Q: The target is a PepSY domain-containing protein from Stappiaceae, possibly just one domain of it: MTHSKTCRSVQTGLLASSILIGTGAVAIAQIQTGDTVGTSVSQIAHKLETSGYDIREIEVKNNRIEVDVLLDGTKLEIKVDPRSGEVIRVEID

The starting nanobody, numbered sequentially along the chain: QVQLVESGGGLVQAGGSLRLSCAASGSIFSISFMGWYRQAPGKQRELVAAILSGGRILYADSVKGRFTLSRDNAKNTVYLQMNSLKPEDTAVYYCNVLSGTDYWGQGTQVTVSS

Co-folded model of the target and the binder:
Amino acid sequence: MTHSKTCRSVQTGLLASSILIGTGAVAIAQIQTGDTVGTSVSQIAHKLETSGYDIREIEVKNNRIEVDVLLDGTKLEIKVDPRSGEVIRVEID
Amino acid sequence: QVQLVESGGGLVQAGGSLRLSCAASGSIFSISFMGWYRQAPGKQRELVAAILSGGRILYADSVKGRFTLSRDNAKNTVYLQMNSLKPEDTAVYYCNVLSGTDYWGQGTQVTVSS
């Protein structure tokens, strides 16, 4: 006597991530334009360090904070609006 | 709550040296950032030097080779050794510590006469 094998499909809220995991890749969250990182140099530095960036230089300008970083050997410049704490731009050096 | 005690500012002739201290005390859980800023009259506050939680030390280009930042972890104290001082180093120097939130010293005046 064979009853039908009903496999309950349990979908996580992140179907796209499940598909990517099938390739063996691990998604690493990176800082992007619009992300909130902080309104002070210290908070921005802490957020970037804990996100895996190696900070090389910080410059404070009139209307932005510019951070030169390394991520996996790639040099990037992250520009932050200190009033909102949001990333304005991420540029490859 | 964290209290910062700054010391070591003053008047010095060009070419001289000063050593600033900033001692953090109180309810210190962890320190993610310790550093010094300065603000000259009519200018924006600028970062001078900082120690990041990973131990990297950052310097402004204008002070590299002249200023040395160090930390005594047992005392939660950061020191700024300022050598070869120039009149353009004249400013109020502010200590900053990040421990959950930002804490600031009241500032110490450094004046370099020609």
């Amino acid at each position: 006597m064979t009853h039908s094998k009903t496999c309950r499909s349990v979908q996580t809220g992140l179907l796209a991530s499940s598909i990517l995991i099938g390739t063996g890749a691990v998604a690493i969250a990176q800082i992007q334009t619009g992300d909130t990182v902080g309104t002070s140099v210290s908070q921005i530095a802490h957020k970037l360090e804990t996100s895996g960036y190696d900070i090389r230089e910080i410059e404070v300008k009139n209307n932005r904070i510019e951070v030169d970083v390394l991520l996996d050997g790639t040099k990037l410049e992250i520009k932050v609006d200190p009033r909102s704490g949001e990333v304005i731009r991420v540029e490859i050096d | 709550q964290v209290q910062l005690v700054e010391s070591g500012g003053g008047l010095v002739q060009a070419g001289g040296s000063l050593r600033l201290s900033c001692a953090a005390s109180g309810s210190i859980f962890s320190i993610s950032f310790m550093g010094w800023y300065r603000q000259a009259p009519g200018k924006q506050r600028e970062l001078v030097a900082a120690i990041l939680s990973g131990g990297r030390i950052l310097y402004a280009d204008s002070v590299k080779g002249r200023f040395t930042l160090s930390r005594d972890n047992a005392k939660n104290t950061v020191y700024l050794q300022m050598n070869s001082l120039k009149p353009e180093d004249t400013a109020v120097y502010y200590c900053n510590v990040l421990s959950g939130t930002d804490y600031w010293g009241q500032g110490t005046q450094v004046t370099v006469s020609s």

A: All structures and outcomes here come from computation, and no affinity is measured.

Q: If the binder acquires R56K, which way does binding move?

A: Probably nowhere; the prediction stays flat. In CDR2, lysine keeps arginine's salt bridge to target D54 and its hydrogen bond to the backbone of target I55, so either positive side chain seems to serve. Elsewhere, binder L47 meets target I58, while binder Q44 loses its bond to target N62. The starting design remains the running best.

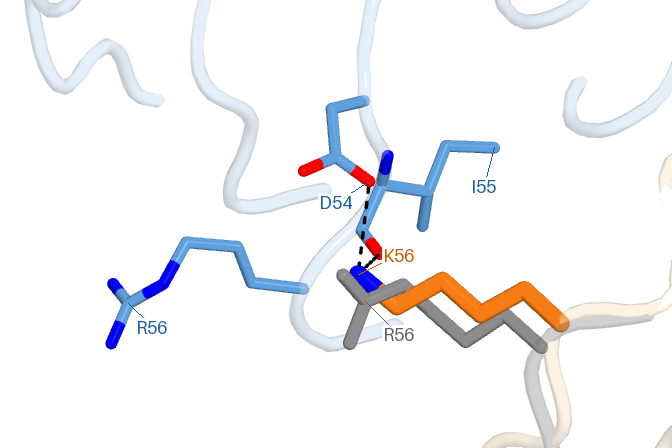
R56K near target D54, I55 and R56, with the old side chain gray, the new one orange and target residues blue. Throughout, dashed lines are the polar contacts of just the one model drawn; some don't hold up in repeat predictions, and the text doesn't count them.

Q: Is the D102Q candidate better, worse or the same as the running best?

A: Far worse, by prediction. This CDR3 aspartate hydrogen-bonds to target S40, S42 and Q43, at the start of a helix. With glutamine, no reliable binding arrangement emerges. A short, negative side chain often suits a helix's beginning, and glutamine is longer and neutral. D102 stays.

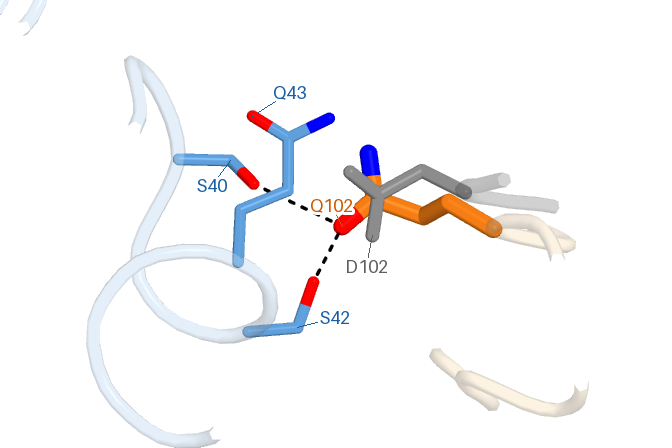
D102Q with target S40, S42 and Q43.

Q: Does the nanobody bind better with F33S and L52K?

A: No, it is predicted to bind much worse. F33 in CDR1 rests against target V41, S42 and A45, and L52 in CDR2 against target E49 and I55. The candidate has no dependable placement. Losing hydrophobic packing is a plausible cause, but either edit could be responsible, and both are dropped.

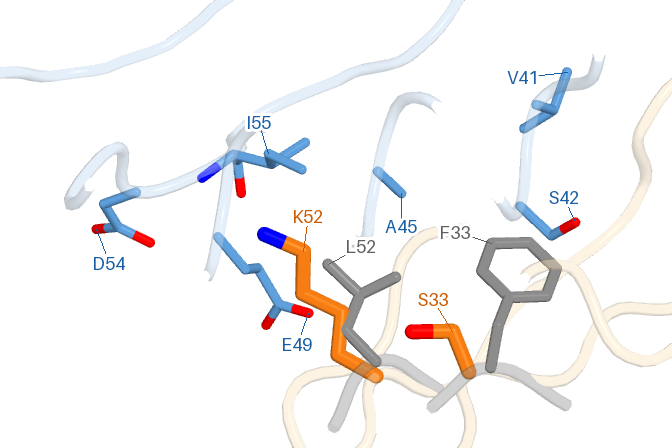
L52K and F33S, laid onto the earlier design's pose, with target V41, S42, A45, E49, D54 and I55.

Q: Any binding benefit from D102L?

A: None; it is a large predicted liability. Leucine's side chain cannot hydrogen-bond to target S40, S42 or Q43, and the docking becomes uncertain. Since polar glutamine also fails, the site probably wants aspartate's particular charge and reach.

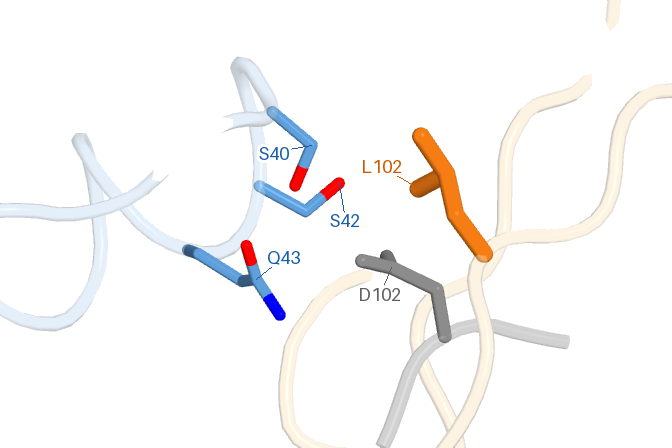
D102L with target S40, S42 and Q43.

Q: True or false: with S53L, the binder no longer binds as well as the running best.

A: False; it is predicted to bind better. This CDR2 serine bonds to target E49 through both backbone and side chain. Leucine keeps only the backbone bond, so the hydroxyl appears dispensable, though the contacts do not explain the gain. S53L joins the running best.

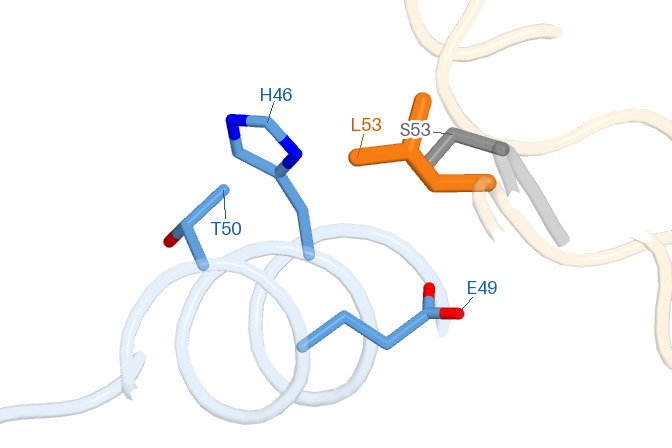
S53L with target H46, E49 and T50.

Q: What verdict would you give L52I with D102K?

A: Strongly unfavourable; predicted binding falls, and no trustworthy complex forms. Isoleucine changes the shape that meets target E49 and I55, while lysine reverses the charge facing target S40, S42 and Q43. The earlier losses at binder position 102 make lysine the likelier culprit, but L52I cannot be judged separately. Neither is kept.

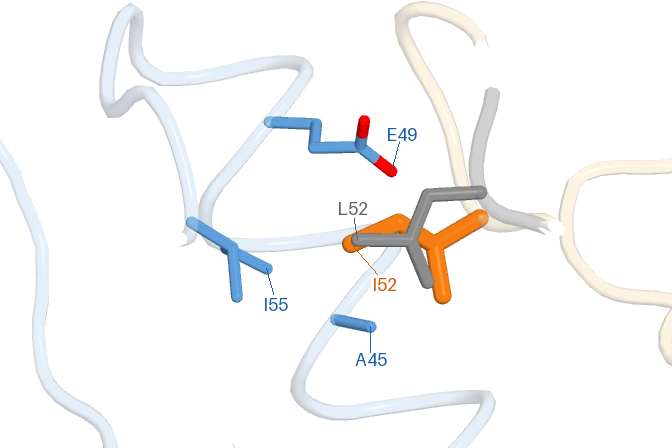
L52I, laid onto the earlier design's pose, with target A45, E49 and I55.

Q: Suppose the running best takes L58E. Where does binding go?

A: Sharply downward, most likely. L58 in CDR2 lies against I58 on a target strand, and with glutamate the binder finds no convincing position. A charge probably suits that hydrophobic contact poorly, especially with acidic target E57 nearby. L58 stays.

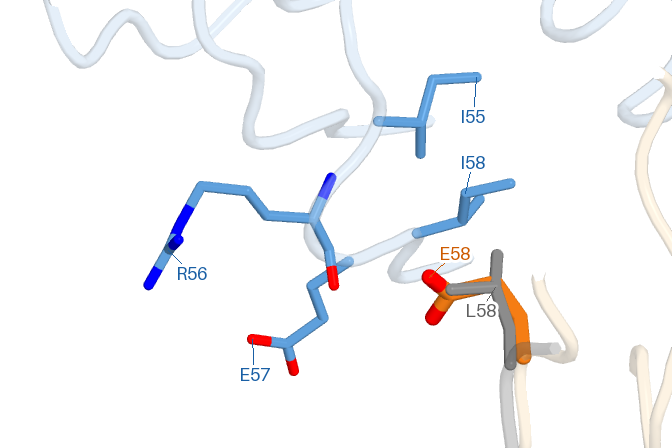
L58E with target I55, R56, E57 and I58.

Q: How does a candidate with L58I and L98F compare with the running best?

A: About the same, in the prediction. Isoleucine still touches target I58, and phenylalanine in CDR3 covers target S42, Q43 and H46 as leucine does. Binder L47, L53 and R56 gain packing on target V41, E49 and R56 respectively, while binder L52 leaves target E49 and binder D102 loses its bond to target Q43. These changes may offset each other. The pair is not adopted.

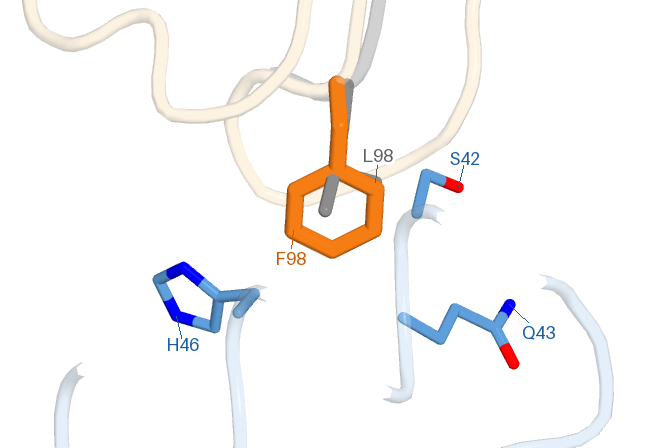
L98F with target S42, Q43 and H46.

Q: Does S32F make the nanobody bind better?

A: No, the modelled binding is far worse. This CDR1 serine sits against target H46 and, in the running best, hydrogen-bonds to it. Phenylalanine removes the hydroxyl and may crowd the histidine; no credible fit is found. S32 stays.

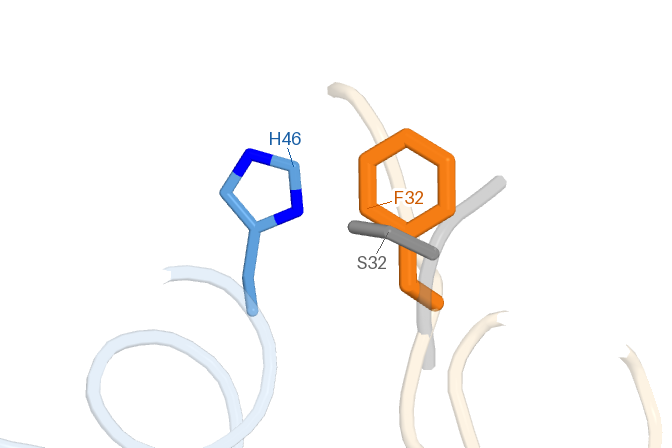
S32F with target H46.

Q: Is there any benefit from M34R with L98F?

A: Yes, a predicted benefit. Binder position 34 in CDR1 makes no lasting target contact as methionine or arginine. F98 again covers target S42, Q43 and H46. The binder shifts, its L53 packs against target E49, and its D102 lets go of target Q43. Because L98F brings no gain alongside L58I, an indirect effect of arginine is possible, but neither edit is tested alone. Both enter the running best.

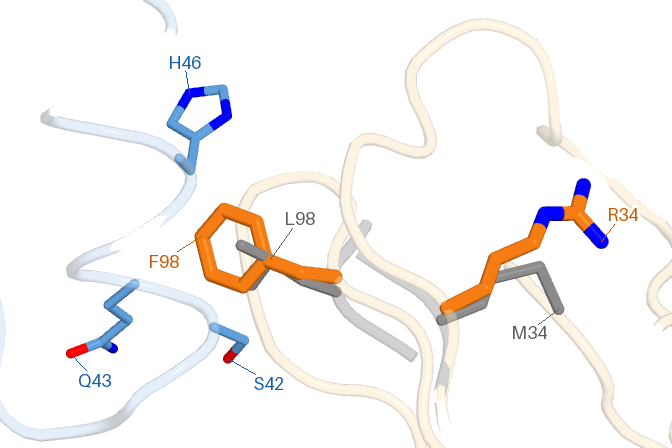
L98F and M34R with target S42, Q43 and H46.

Q: True or false: L52N leaves the binder weaker than the running best.

A: True, it is predicted to bind far less well. Binder L52 contacts target E49 and I55, whereas the asparagine candidate has no settled placement. Asparagine is similar in size but polar, which suggests that hydrophobic character matters here. L52 stays.

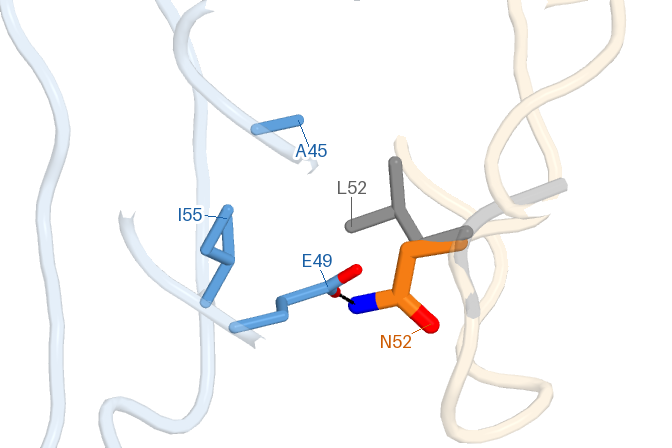
L52N with target A45, E49 and I55.

Q: What is the verdict on S32L with L53N?

A: Very unfavourable; computed binding drops. Leucine at binder position 32 still touches target H46 but cannot make serine's hydrogen bond. Asparagine at 53 keeps the backbone bond to target E49 but loses the packing against it, and the binder moves. Either loss could matter, and both edits are discarded.

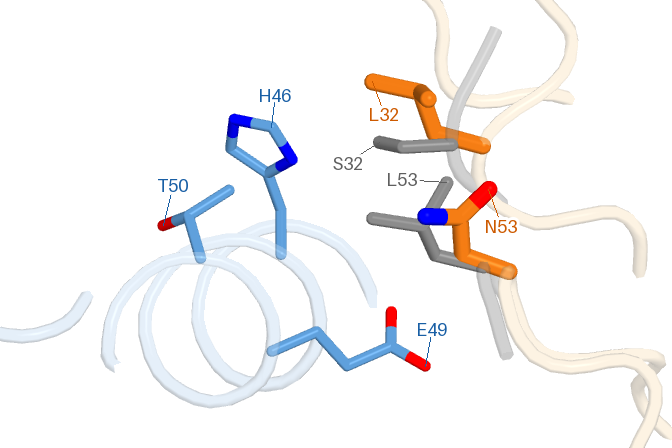
L53N and S32L with target H46, E49 and T50.

Q: If the running best acquires R56D and D102S, which direction does binding take?

A: Steeply downward, by prediction, with no reliable docking. Binder R56 pairs with target D54, bonds to the backbone of target I55 and leans on target R56. Aspartate would put negative charge beside D54. Serine at 102 meanwhile removes the carboxylate that holds target S40 and S42. The blame cannot be divided, and neither edit is kept.

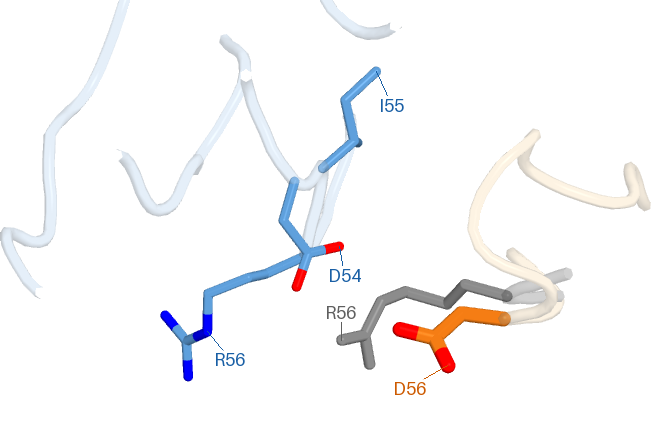
R56D, laid onto the earlier design's pose, with target D54, I55 and R56.

Q: Is the G54S candidate better, worse or the same?

A: Better, as modelled. This CDR2 glycine bonds to target E49 through its backbone alone. Serine keeps that bond and adds one from its hydroxyl, as the binder's position adjusts. A small donor beside the glutamate plausibly accounts for the gain. G54S joins the running best.

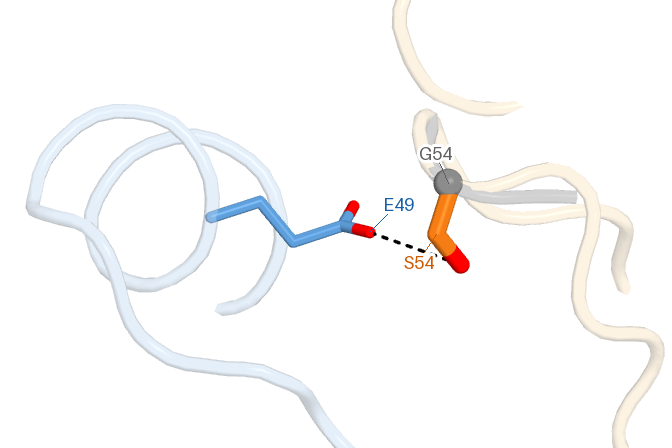
G54S with target E49.

Q: Does binding improve with S32N and L52V?

A: No, it is predicted to be far worse. Asparagine preserves both the bond and the packing with target H46, but the shorter valine touches target E49 instead of I55. Binder S54 loses its side-chain bond to target E49. In the framework, K64 gains a salt bridge to target E57, while D61 nears the like charge of target E59. Losing the I55 contact may be important, though the edits are not separated. Both are dropped.

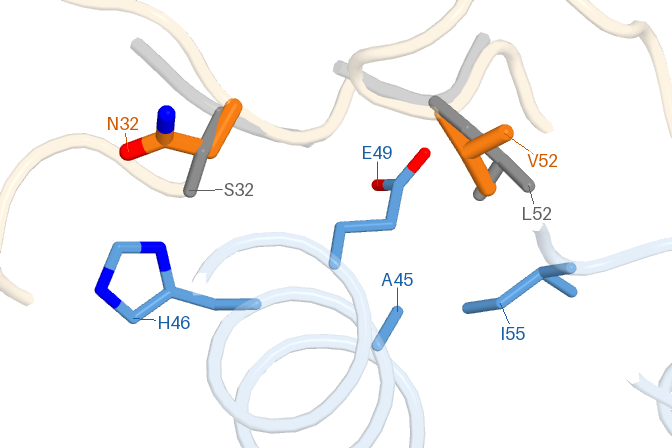
S32N and L52V with target A45, H46, E49 and I55.

Q: Any binding benefit from F98V?

A: None; the predicted cost is large. Valine still touches target S42 and H46 but no longer Q43. Binder D102 loses its bonds to target S40 and S42, and binder S54 its side-chain bond to target E49. New contacts from binder Y37 to target S42 and binder L47 to target V41 do not compensate. The bulk of leucine or phenylalanine probably helps seat CDR3, so F98 stays.

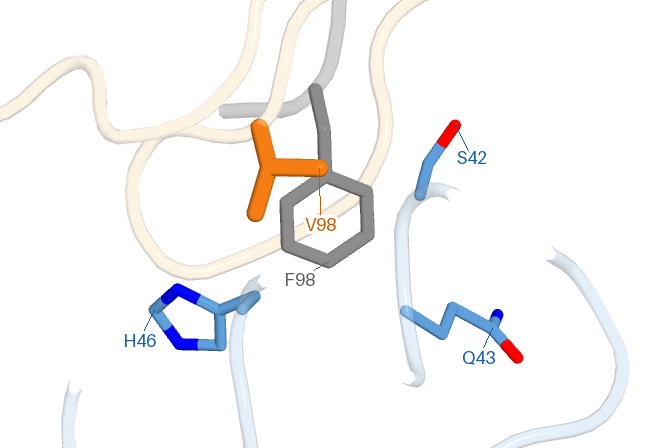
F98V with target S42, Q43 and H46.

Q: Which design is best overall?

A: The one carrying M34R, S53L, G54S and L98F. It has a confidently modelled interface and is predicted to bind far better than the start: QVQLVESGGGLVQAGGSLRLSCAASGSIFSISFRGWYRQAPGKQRELVAAILLSGRILYADSVKGRFTLSRDNAKNTVYLQMNSLKPEDTAVYYCNVFSGTDYWGQGTQVTVSS

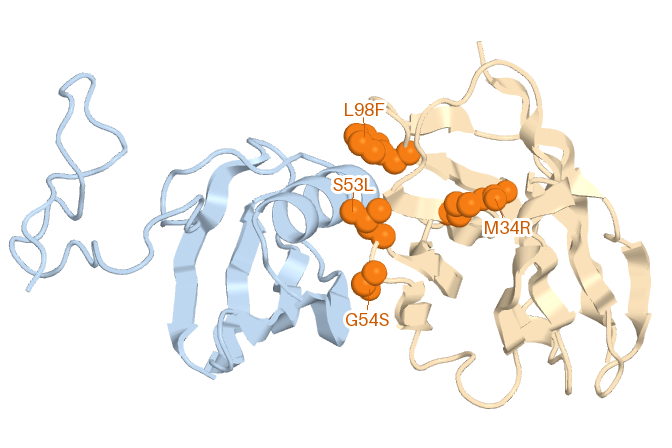
The final complex, with the target pale blue, the binder pale orange and side chains that differ from the start as orange spheres.

Q: What does this target want from a binder?

A: Along the target helix, the predictions favor aspartate at binder position 102 for S40 and S42, a large hydrophobic residue at 98 over S42, Q43 and H46, and serine at 32 beside H46. Binder F33 covers target V41, S42 and A45, though it is never edited alone. Around target E49, they favor leucine at 53 and serine at 54. On the target strand, they favor leucine at 52 against I55, arginine or lysine at 56 for D54, and a hydrophobic residue at 58 against I58. Arginine at 34 is supported only together with F98.

The predictions argue against replacing binder D102, shrinking 98 to valine, placing a bulky ring at 32, or putting polar or charged side chains at 52 and 58.